The surface covered by the binder is a mostly greasy patch, built from helices, short stretches of strand and a connecting loop, with a few basic side chains around it. It belongs to the response regulator protein TmoT from Pseudovibrio, and the chain studied may be one domain of it. The binder was a nanobody, a single antibody domain that reaches its target mainly through three loops, CDR1 to CDR3. Everything said here about structure or binding was computed, and none of it was measured.

Target sequence: MIYIVEDDVSVRDAIARMFESLDLSCAAFADGESFLADASPRLEDTVFVDLHLPGLAGSDLIEKVAALDEAPQIVAISGQPLWKITRELPKMNATPIVRKPLKEQDLLTYV

Starting nanobody: QVQLQESGGGLVQAGGSLRLSCAASGNSISDYDIGWYRQAPGKEREFVAAIETDGTTHYADSVKGRFTISRDNAKNTVYLQMNSLKPEDTAVYYCASILEGYWGQGTQVTVSS

Modelled complex:
């Protein structure tokens, strides 16, 4: 199962349709709170988390998901330029990052 | 998966120079944005320099003009040339693949006054 947490509706829809066209099951959420309430990610699952979310910050969501007993693979999404990402890396605890604009191949690396 | 190994650390007098190497194995280093970070005793790990896959470089203000990051794809290695070293540059230096979050084990640099 592939999960995406992304507040931009056009980005969220584009990614979900891309995975569905490849016969990959995908569930999309607009914020971290709805993901935590309704999703049940498993060890075999992948969760893409936009670092820039309304409400619960993407980094806080990543921390909560990583704390699950059988935590899924977590991949961060960022629209920030590389020089800003370089300053955040020590806080990312080895979570991989995919940069916007999102490319199919970059997302498929983690599926 | 890329594996990173730092080397070239050591003891050097203030005003001296060292060159650190970040050697990659498992994958080509040309595919990765590589950063150098450092951690002094009692401090948090901080950004030093980065080189993007296209060759674009970035530096922390504290090292600009003294440190130079470069890439040699044929040797599968990223270098950090450190000139005009100061005692405050004393730290363990780490290289990392910025987007993937892979870290080397670190190499000690000690700058004596």
């Amino acid at each position: 199962m592939i999960y995406i947490v992304e507040d931009d509706v056009s980005v969220r829809d584009a990614i979900a349709r891309m995975f569905e066209s490849l016969d990959l099951s995908c569930a999309a959420f607009a914020d971290g709170e709805s993901f935590l309430a309704d999703a049940s990610p498993r060890l075999e699952d992948t969760v893409f988390v936009d670092l820039h979310l309304p409400g619960l910050a993407g980094s806080d969501l990543i921390e909560k998901v990583a704390a699950l007993d059988e935590a899924p693979q977590i991949v961060a999404i960022s629209g920030q330029p590389l020089w800003k990402i370089t300053r955040e890396l020590p806080k990312m605890n080895a979570t991989p990052i995919v940069r916007k604009p999102l490319k199919e191949q970059d997302l498929l690396t983690y599926v | 998966q890329v594996q990173l190994q730092e080397s070239g650390g050591g003891l050097v007098q203030a005003g001296g120079s060292l060159r650190l190497s970040c050697a990659a194995s498992g994958n080509s280093i040309s595919d990765y944005d590589i950063g150098w970070y450092r951690q002094a005793p009692g401090k948090e790990r901080e950004f030093v320099a980065a080189i993007e896959t296209d060759g674009t470089t970035h530096y922390a203000d504290s090292v600009k003009g003294r440190f130079t990051i470069s890439r040699d794809n044929a040797k599968n290695t990223v270098y950090l040339q450190m000139n005009s070293l100061k005692p405050e540059d004393t730290a363990v230096y780490y290289c990392a693949s910025i987007l993937e979050g892979y870290w080397g084990q670190g190499t000690q640099v000690t700058v004596s006054s």

Residues are numbered sequentially along each chain, not by an antibody scheme. In the starting model, binder Leu99 in CDR3 sat at the center, packed against target Leu82, Ile85, Ile97 and Arg99, and paired backbone to backbone with Ile97. Its neighbor Ile98 lay on target Leu82, Thr86 and Leu89. Around them, binder Asp33 and Glu52 touched target Leu82, His58 met Trp83, and the framework residues Tyr37, Phe47 and Trp103 covered the helix from Thr86 to Pro90. This design was the first baseline.

The first round tested p.Ser97Pro in CDR3. Ser97 had no steady contact with the target, but it stood just before the two central residues. With p.Ser97Pro, the binder likely ranked far below the baseline, which was kept. The model could not settle on a placement for Pro97. Proline's rigid ring probably disturbed the loop that presents Ile98 and Leu99.

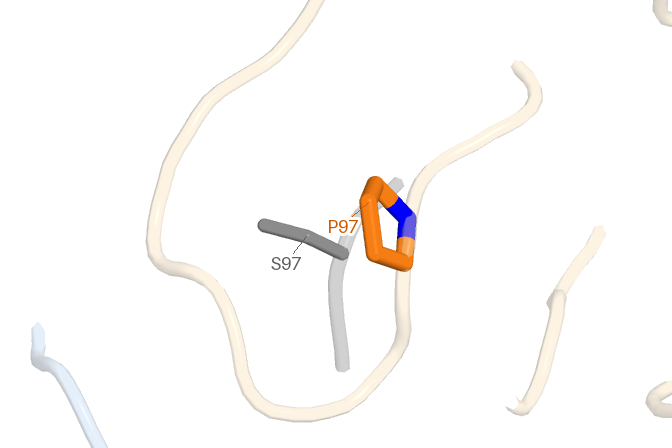
p.Ser97Pro in close-up, with the old side chain gray and the new one orange; target residues would be blue, but none is close enough to be drawn. Dashes in these pictures mark polar contacts in a single prediction; the text goes by what most predictions agree on, which may be fewer bonds.

The second round combined p.Glu52Asp/p.Ile98Gln/p.Leu99Phe. Glu52 had touched target Leu82, while Ile98 and Leu99 supplied the greasy core described above. The triple variant was predicted to bind far less strongly, so the baseline stood. No reliable position emerged for any of the three new residues. Polar Gln98 was perhaps a poor replacement for a greasy side chain here, though the mutations cannot be judged separately.

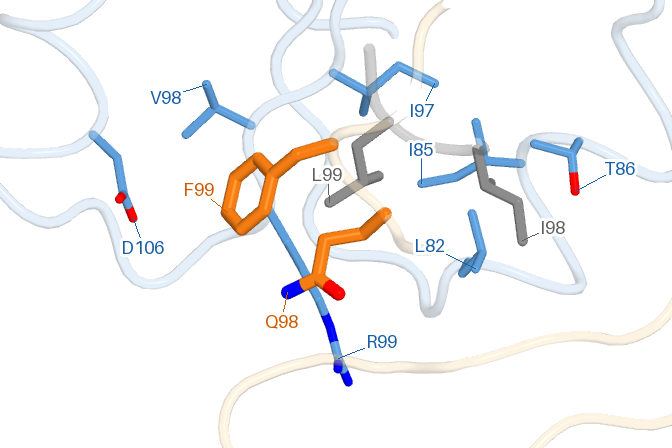
p.Ile98Gln and p.Leu99Phe beside target Leu82, Ile85, Thr86, Ile97, Val98, Arg99 and Asp106.

Next came p.Tyr59Trp/p.Ile98Tyr/p.Leu99Trp. Tyr59 had only grazed target Arg87; the other two positions again belonged to the core. Due to these mutations together, the interaction was predicted to be essentially undisturbed, and the baseline was retained. Trp99 kept all of Leu99's contacts. Tyr98 added target Ile85 to its packing, and its side chain hydrogen-bonded to the backbone of Leu82 and Thr86. Trp59 had no steady contact, and on target Leu82 binder His58 took over from Glu52. Large aromatic side chains seemingly could share this greasy surface, at least as a pair.

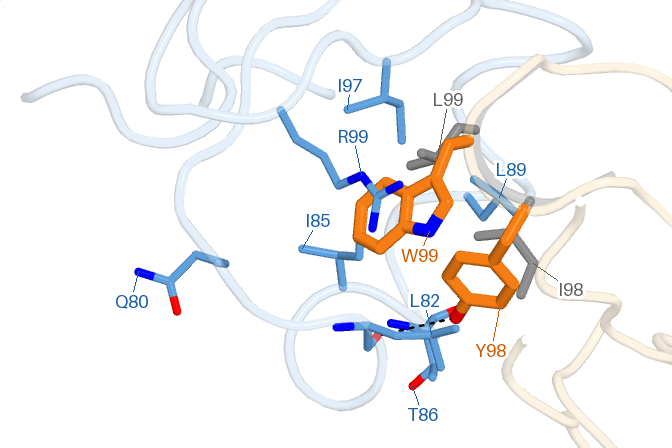
p.Ile98Tyr and p.Leu99Trp beside target Gln80, Leu82, Ile85, Thr86, Leu89, Ile97 and Arg99.

The fourth round joined p.Leu99Met/p.Glu100Arg/p.Gly101Tyr. Besides central Leu99, this changed Glu100, which lay loosely near target Ala94 and Pro96, and Gly101, which skimmed Leu89 and Ala94. The model suggested that the combination left affinity for the target lower than before, and the baseline did not change. This happened despite new contacts: Arg100 hydrogen-bonded to target Tyr110, and Tyr101 packed on Leu89, Met92 and Ala94 while its side chain bonded to the backbone of Met92. However, Met99 and Ile98 both lost target Leu82. That thinner core may have outweighed the gains, but the three effects cannot be separated.

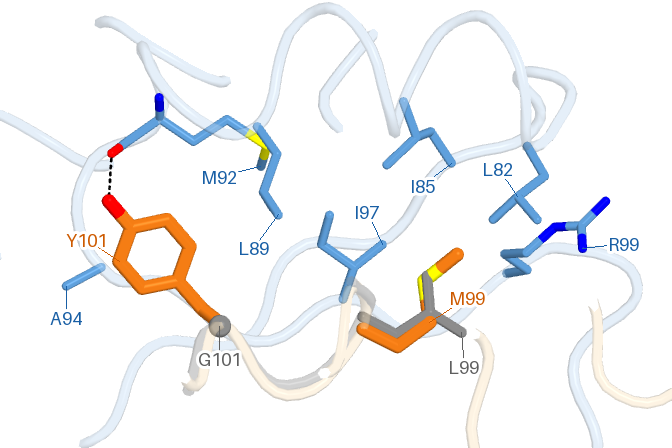
p.Leu99Met and p.Gly101Tyr beside target Leu82, Ile85, Leu89, Met92, Ala94, Ile97 and Arg99.

Another CDR3 set followed, p.Ala96Phe/p.Leu99Arg/p.Gly101Leu. Ala96 had only brushed target Leu89, and Gly101 was still the small residue near Leu89 and Ala94. The predicted consequence was severely weakened binding, and the baseline remained in place. The new side chains had no dependable pose. Charged Arg99 would have replaced a greasy residue beside target Leu82, Ile85 and Ile97, a likely cost, although either partner could also have contributed.

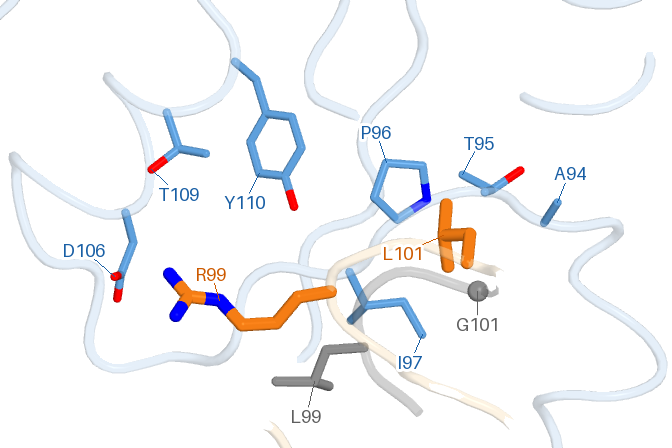
p.Leu99Arg and p.Gly101Leu, laid onto the earlier design's pose, beside target Ala94, Thr95, Pro96, Ile97, Asp106, Thr109 and Tyr110.

The sixth round returned to position 97 with p.Ser97Thr, a modest increase in size at a residue without steady target contact. Adding it to the binder was expected to make binding no different, and the baseline was left alone. Thr97 came only loosely near target Leu89, while binder Ile98 lost its packing there. Serine and threonine are both small and polar, which may be why so little changed.

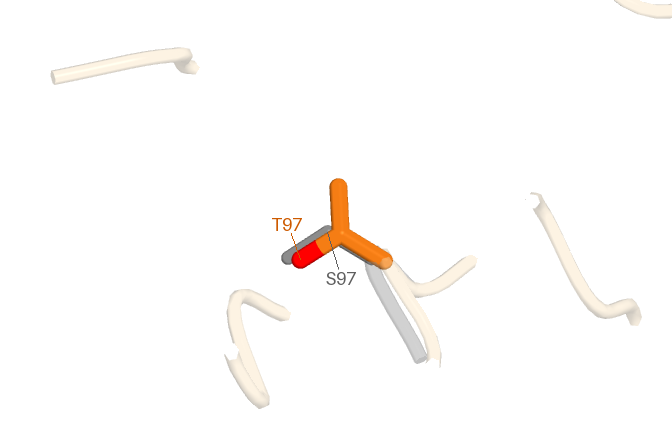
p.Ser97Thr in close-up, with no target residue close enough to be drawn.

p.Ile98Leu was then tried alone, where Ile98 packed on target Leu82, Thr86 and Leu89. With p.Ile98Leu, the binder likely ranked alongside the baseline, which was not replaced. Leu98 packed on the same three residues. The two side chains are equally greasy and similar in size, so the match was probably good enough.

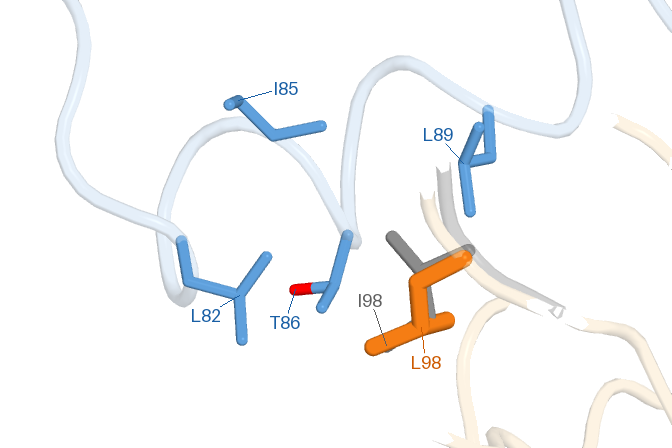
p.Ile98Leu beside target Leu82, Ile85, Thr86 and Leu89.

The next round spread across three loops: p.Asp33Lys/p.Glu52Gln/p.Ile98Thr. Asp33 and Glu52 both touched target Leu82, and Ile98 was the core residue just discussed. The variant was predicted to bind far less strongly, and the baseline held. None of the replacements was placed with confidence. Thr98 is smaller and more polar than isoleucine, which may have thinned the greasy contact, but the other two changes share the uncertainty.

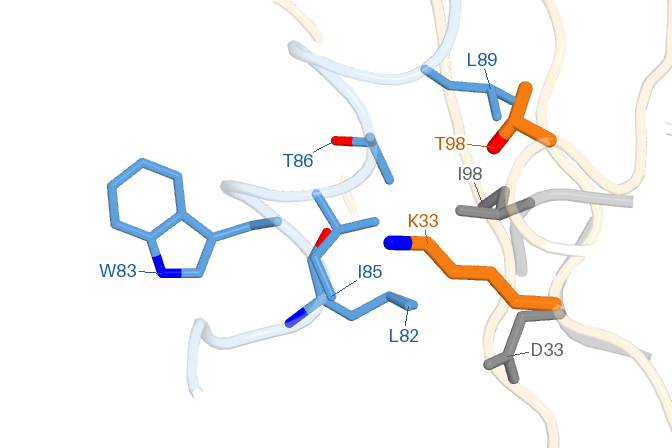
p.Ile98Thr and p.Asp33Lys, laid onto the earlier design's pose, beside target Leu82, Trp83, Ile85, Thr86 and Leu89.

The ninth round used p.Glu52Asp/p.Leu99Asp/p.Glu100Arg. It shortened the acid near target Leu82, put an acid at the center of CDR3, and reversed the charge at the residue near Ala94 and Pro96. Due to this combination, the interaction was predicted to be badly undermined, so the baseline carried on. The model found no trustworthy arrangement for the new residues. A charge at position 99 probably suited the surrounding leucine and isoleucines poorly, even with target Arg99 nearby.

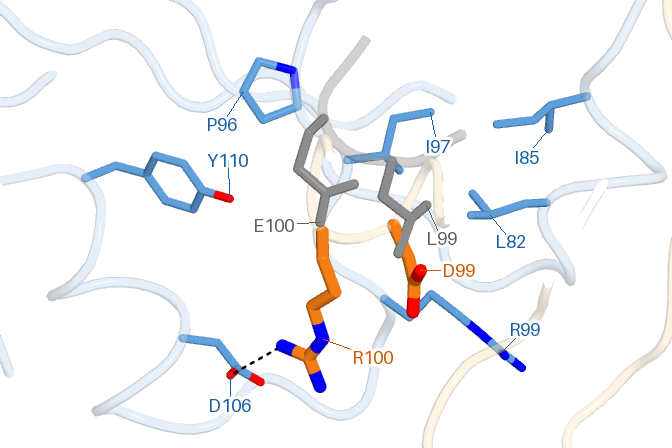
p.Leu99Asp and p.Glu100Arg beside target Leu82, Ile85, Pro96, Ile97, Arg99, Asp106 and Tyr110.

A far subtler change, p.Leu99Ile, came next, with the packing on target Leu82, Ile85, Ile97 and Arg99 at stake. The model suggested that it left affinity for the target much lower than before, and the baseline was unchanged. Ile99 had no confident placement. Because isoleucine is as greasy as leucine, polarity cannot explain the drop; its different shape might, but the contacts do not settle the matter.

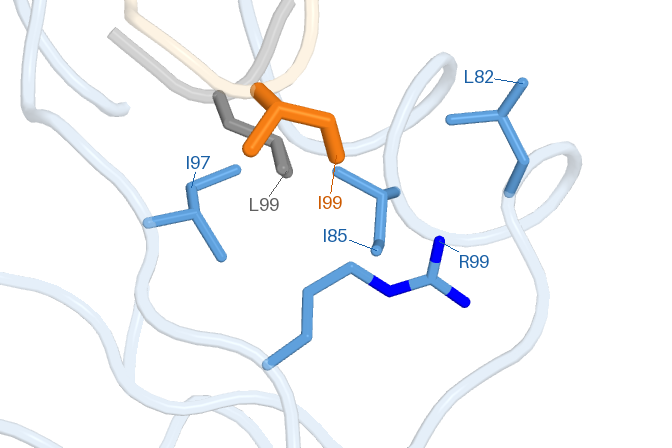
p.Leu99Ile beside target Leu82, Ile85, Ile97 and Arg99.

p.Glu52Leu changed CDR2 alone, replacing the acid that lay on target Leu82. The predicted consequence was preserved binding, and the baseline stayed. Leu52 still packed on Leu82, and binder Tyr59 gained a backbone hydrogen bond to target Arg87. In exchange, His58 lost Trp83 and Ile98 lost Leu82. The charge of Glu52 was apparently not essential, as a greasy side chain could fill its place.

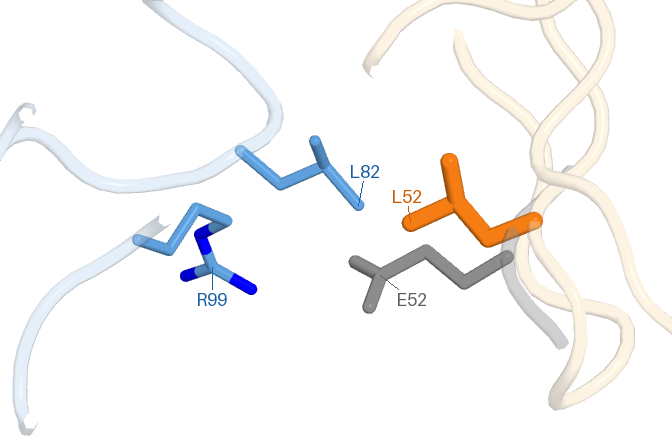
p.Glu52Leu beside target Leu82 and Arg99.

The twelfth round grouped p.His58Met/p.Tyr59Arg/p.Ser97Gly. His58 packed on target Trp83, Tyr59 came loosely near Arg87, and Ser97 had no steady contact. Adding all three to the binder was expected to make binding tighter, so together they became the new baseline. Met58 covered both Leu82 and Trp83, whereas Arg59 and Gly97 made no steady contact of their own. Ile98 and Leu99 gave up their packing on Leu82. Methionine's greasy side chain probably suited this corner, but the gain cannot be credited to it alone.

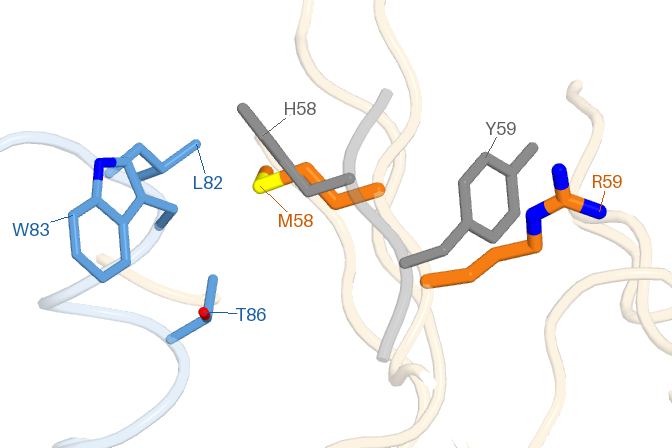
p.His58Met and p.Tyr59Arg beside target Leu82, Trp83 and Thr86.

On that new baseline, p.Gly101Pro replaced the small CDR3 residue that now skimmed target Ala94 and Thr95. With p.Gly101Pro, the binder likely ranked far below the baseline, and the mutation was dropped. Pro101 had no convincing pose. Exchanging flexible glycine for rigid proline probably restricted the loop too much.

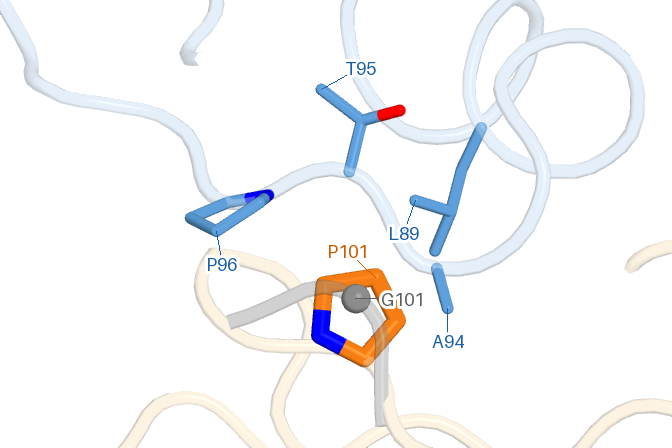
p.Gly101Pro beside target Leu89, Ala94, Thr95 and Pro96.

p.Ala50Tyr then placed a large aromatic residue in CDR2, where Ala50 had only brushed target Thr86. The variant was predicted to bind less strongly, and the baseline was kept. Yet Tyr50 packed on Leu82, Trp83 and Thr86, while Met58 lost Leu82. The contacts alone do not explain the decline; crowding by the bulky newcomer is one possibility.

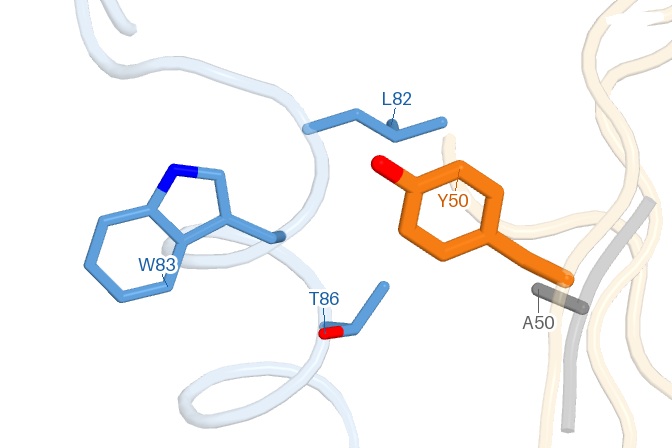
p.Ala50Tyr beside target Leu82, Trp83 and Thr86.

p.Leu99Met was next tested by itself. In this baseline Leu99 packed on target Ile85, Ile97 and Arg99 and kept its backbone pairing with Ile97. Due to p.Leu99Met, the interaction was predicted to be undermined, so leucine remained. Met99 preserved every one of those contacts, and the only recorded loss was Ile98's packing on Thr86. Methionine's greater flexibility may have carried a cost, but the contacts explain little.

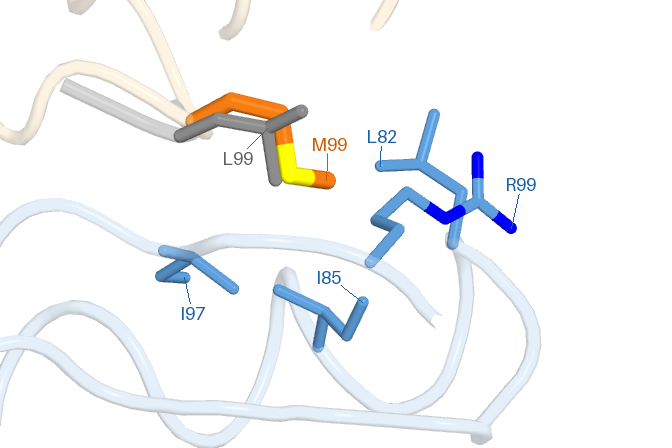
p.Leu99Met beside target Leu82, Ile85, Ile97 and Arg99.

p.Gly101His came back to the residue skimming target Ala94 and Thr95. The model suggested that it left affinity for the target much higher than before, and His101 joined the baseline. It packed on Leu89, Met92, Ala94 and Thr95, and its side chain hydrogen-bonded to the backbone of Asn93. Elsewhere, binder Arg45 reached Pro90, Phe47 added Arg87, and Arg59 formed a backbone hydrogen bond to Arg87, while Tyr37 lost Thr86 and Met58 lost Leu82. Histidine probably helped by being both aromatic and polar.

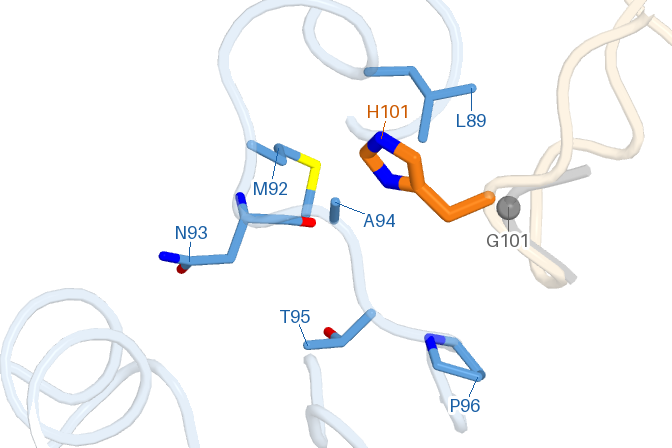
p.Gly101His beside target Leu89, Met92, Asn93, Ala94, Thr95 and Pro96.

p.His101Trp then enlarged the aromatic residue that packed on this loop and bonded to the backbone of Asn93. The predicted consequence was drastically weakened binding, and His101 was retained. Trp101 had no dependable placement. Tryptophan's greater bulk was probably hard to accommodate.

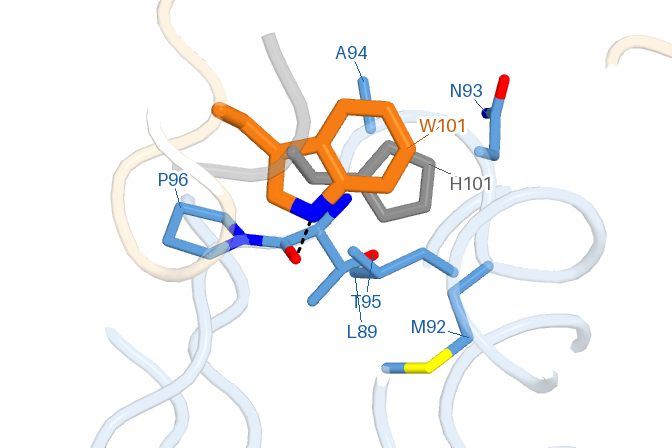
p.His101Trp beside target Leu89, Met92, Asn93, Ala94, Thr95 and Pro96.

The best design overall was therefore the starting nanobody carrying p.His58Met/p.Tyr59Arg/p.Ser97Gly/p.Gly101His, predicted to bind far more strongly than the original.

Final nanobody: QVQLQESGGGLVQAGGSLRLSCAASGNSISDYDIGWYRQAPGKEREFVAAIETDGTTMRADSVKGRFTISRDNAKNTVYLQMNSLKPEDTAVYYCAGILEHYWGQGTQVTVSS

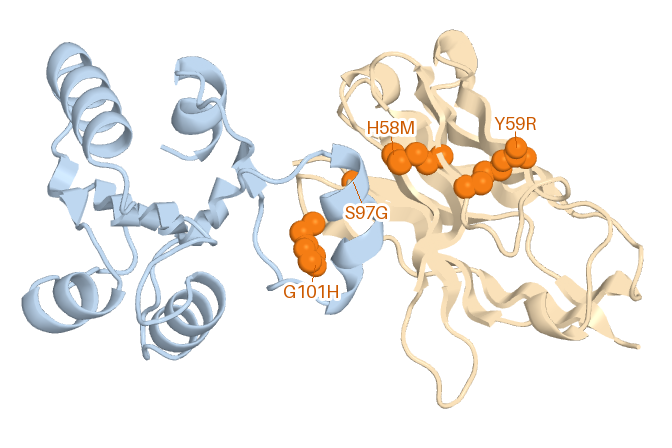
The whole final complex, with the target pale blue, the binder pale orange and the side chains that differ from the start shown as orange spheres.

For this target, the predictions favor a greasy CDR3 center. At position 99 they favor leucine: isoleucine and methionine each lowered predicted binding when tried alone, and tryptophan held level only in company. Arginine and aspartate appeared only in combinations that fared far worse, so a charge there looks unwise but was not tested alone. Position 98 favors isoleucine or leucine, with tyrosine tolerated in one combination; glutamine and threonine remain doubtful, having been tried only in combinations that fared far worse.

Position 101 favors histidine, which can pack on the target's Leu89 to Thr95 stretch and bond to its backbone. Proline and tryptophan are best avoided there. Position 97 favors a small residue, not proline. In CDR2, leucine can stand in for Glu52, methionine at 58 is promising but was tested only alongside Arg59 and Gly97, and position 50 favors small alanine over tyrosine. The broader lesson is that new contacts alone do not ensure better predicted binding: a side chain must also suit its surroundings and leave the central packing intact.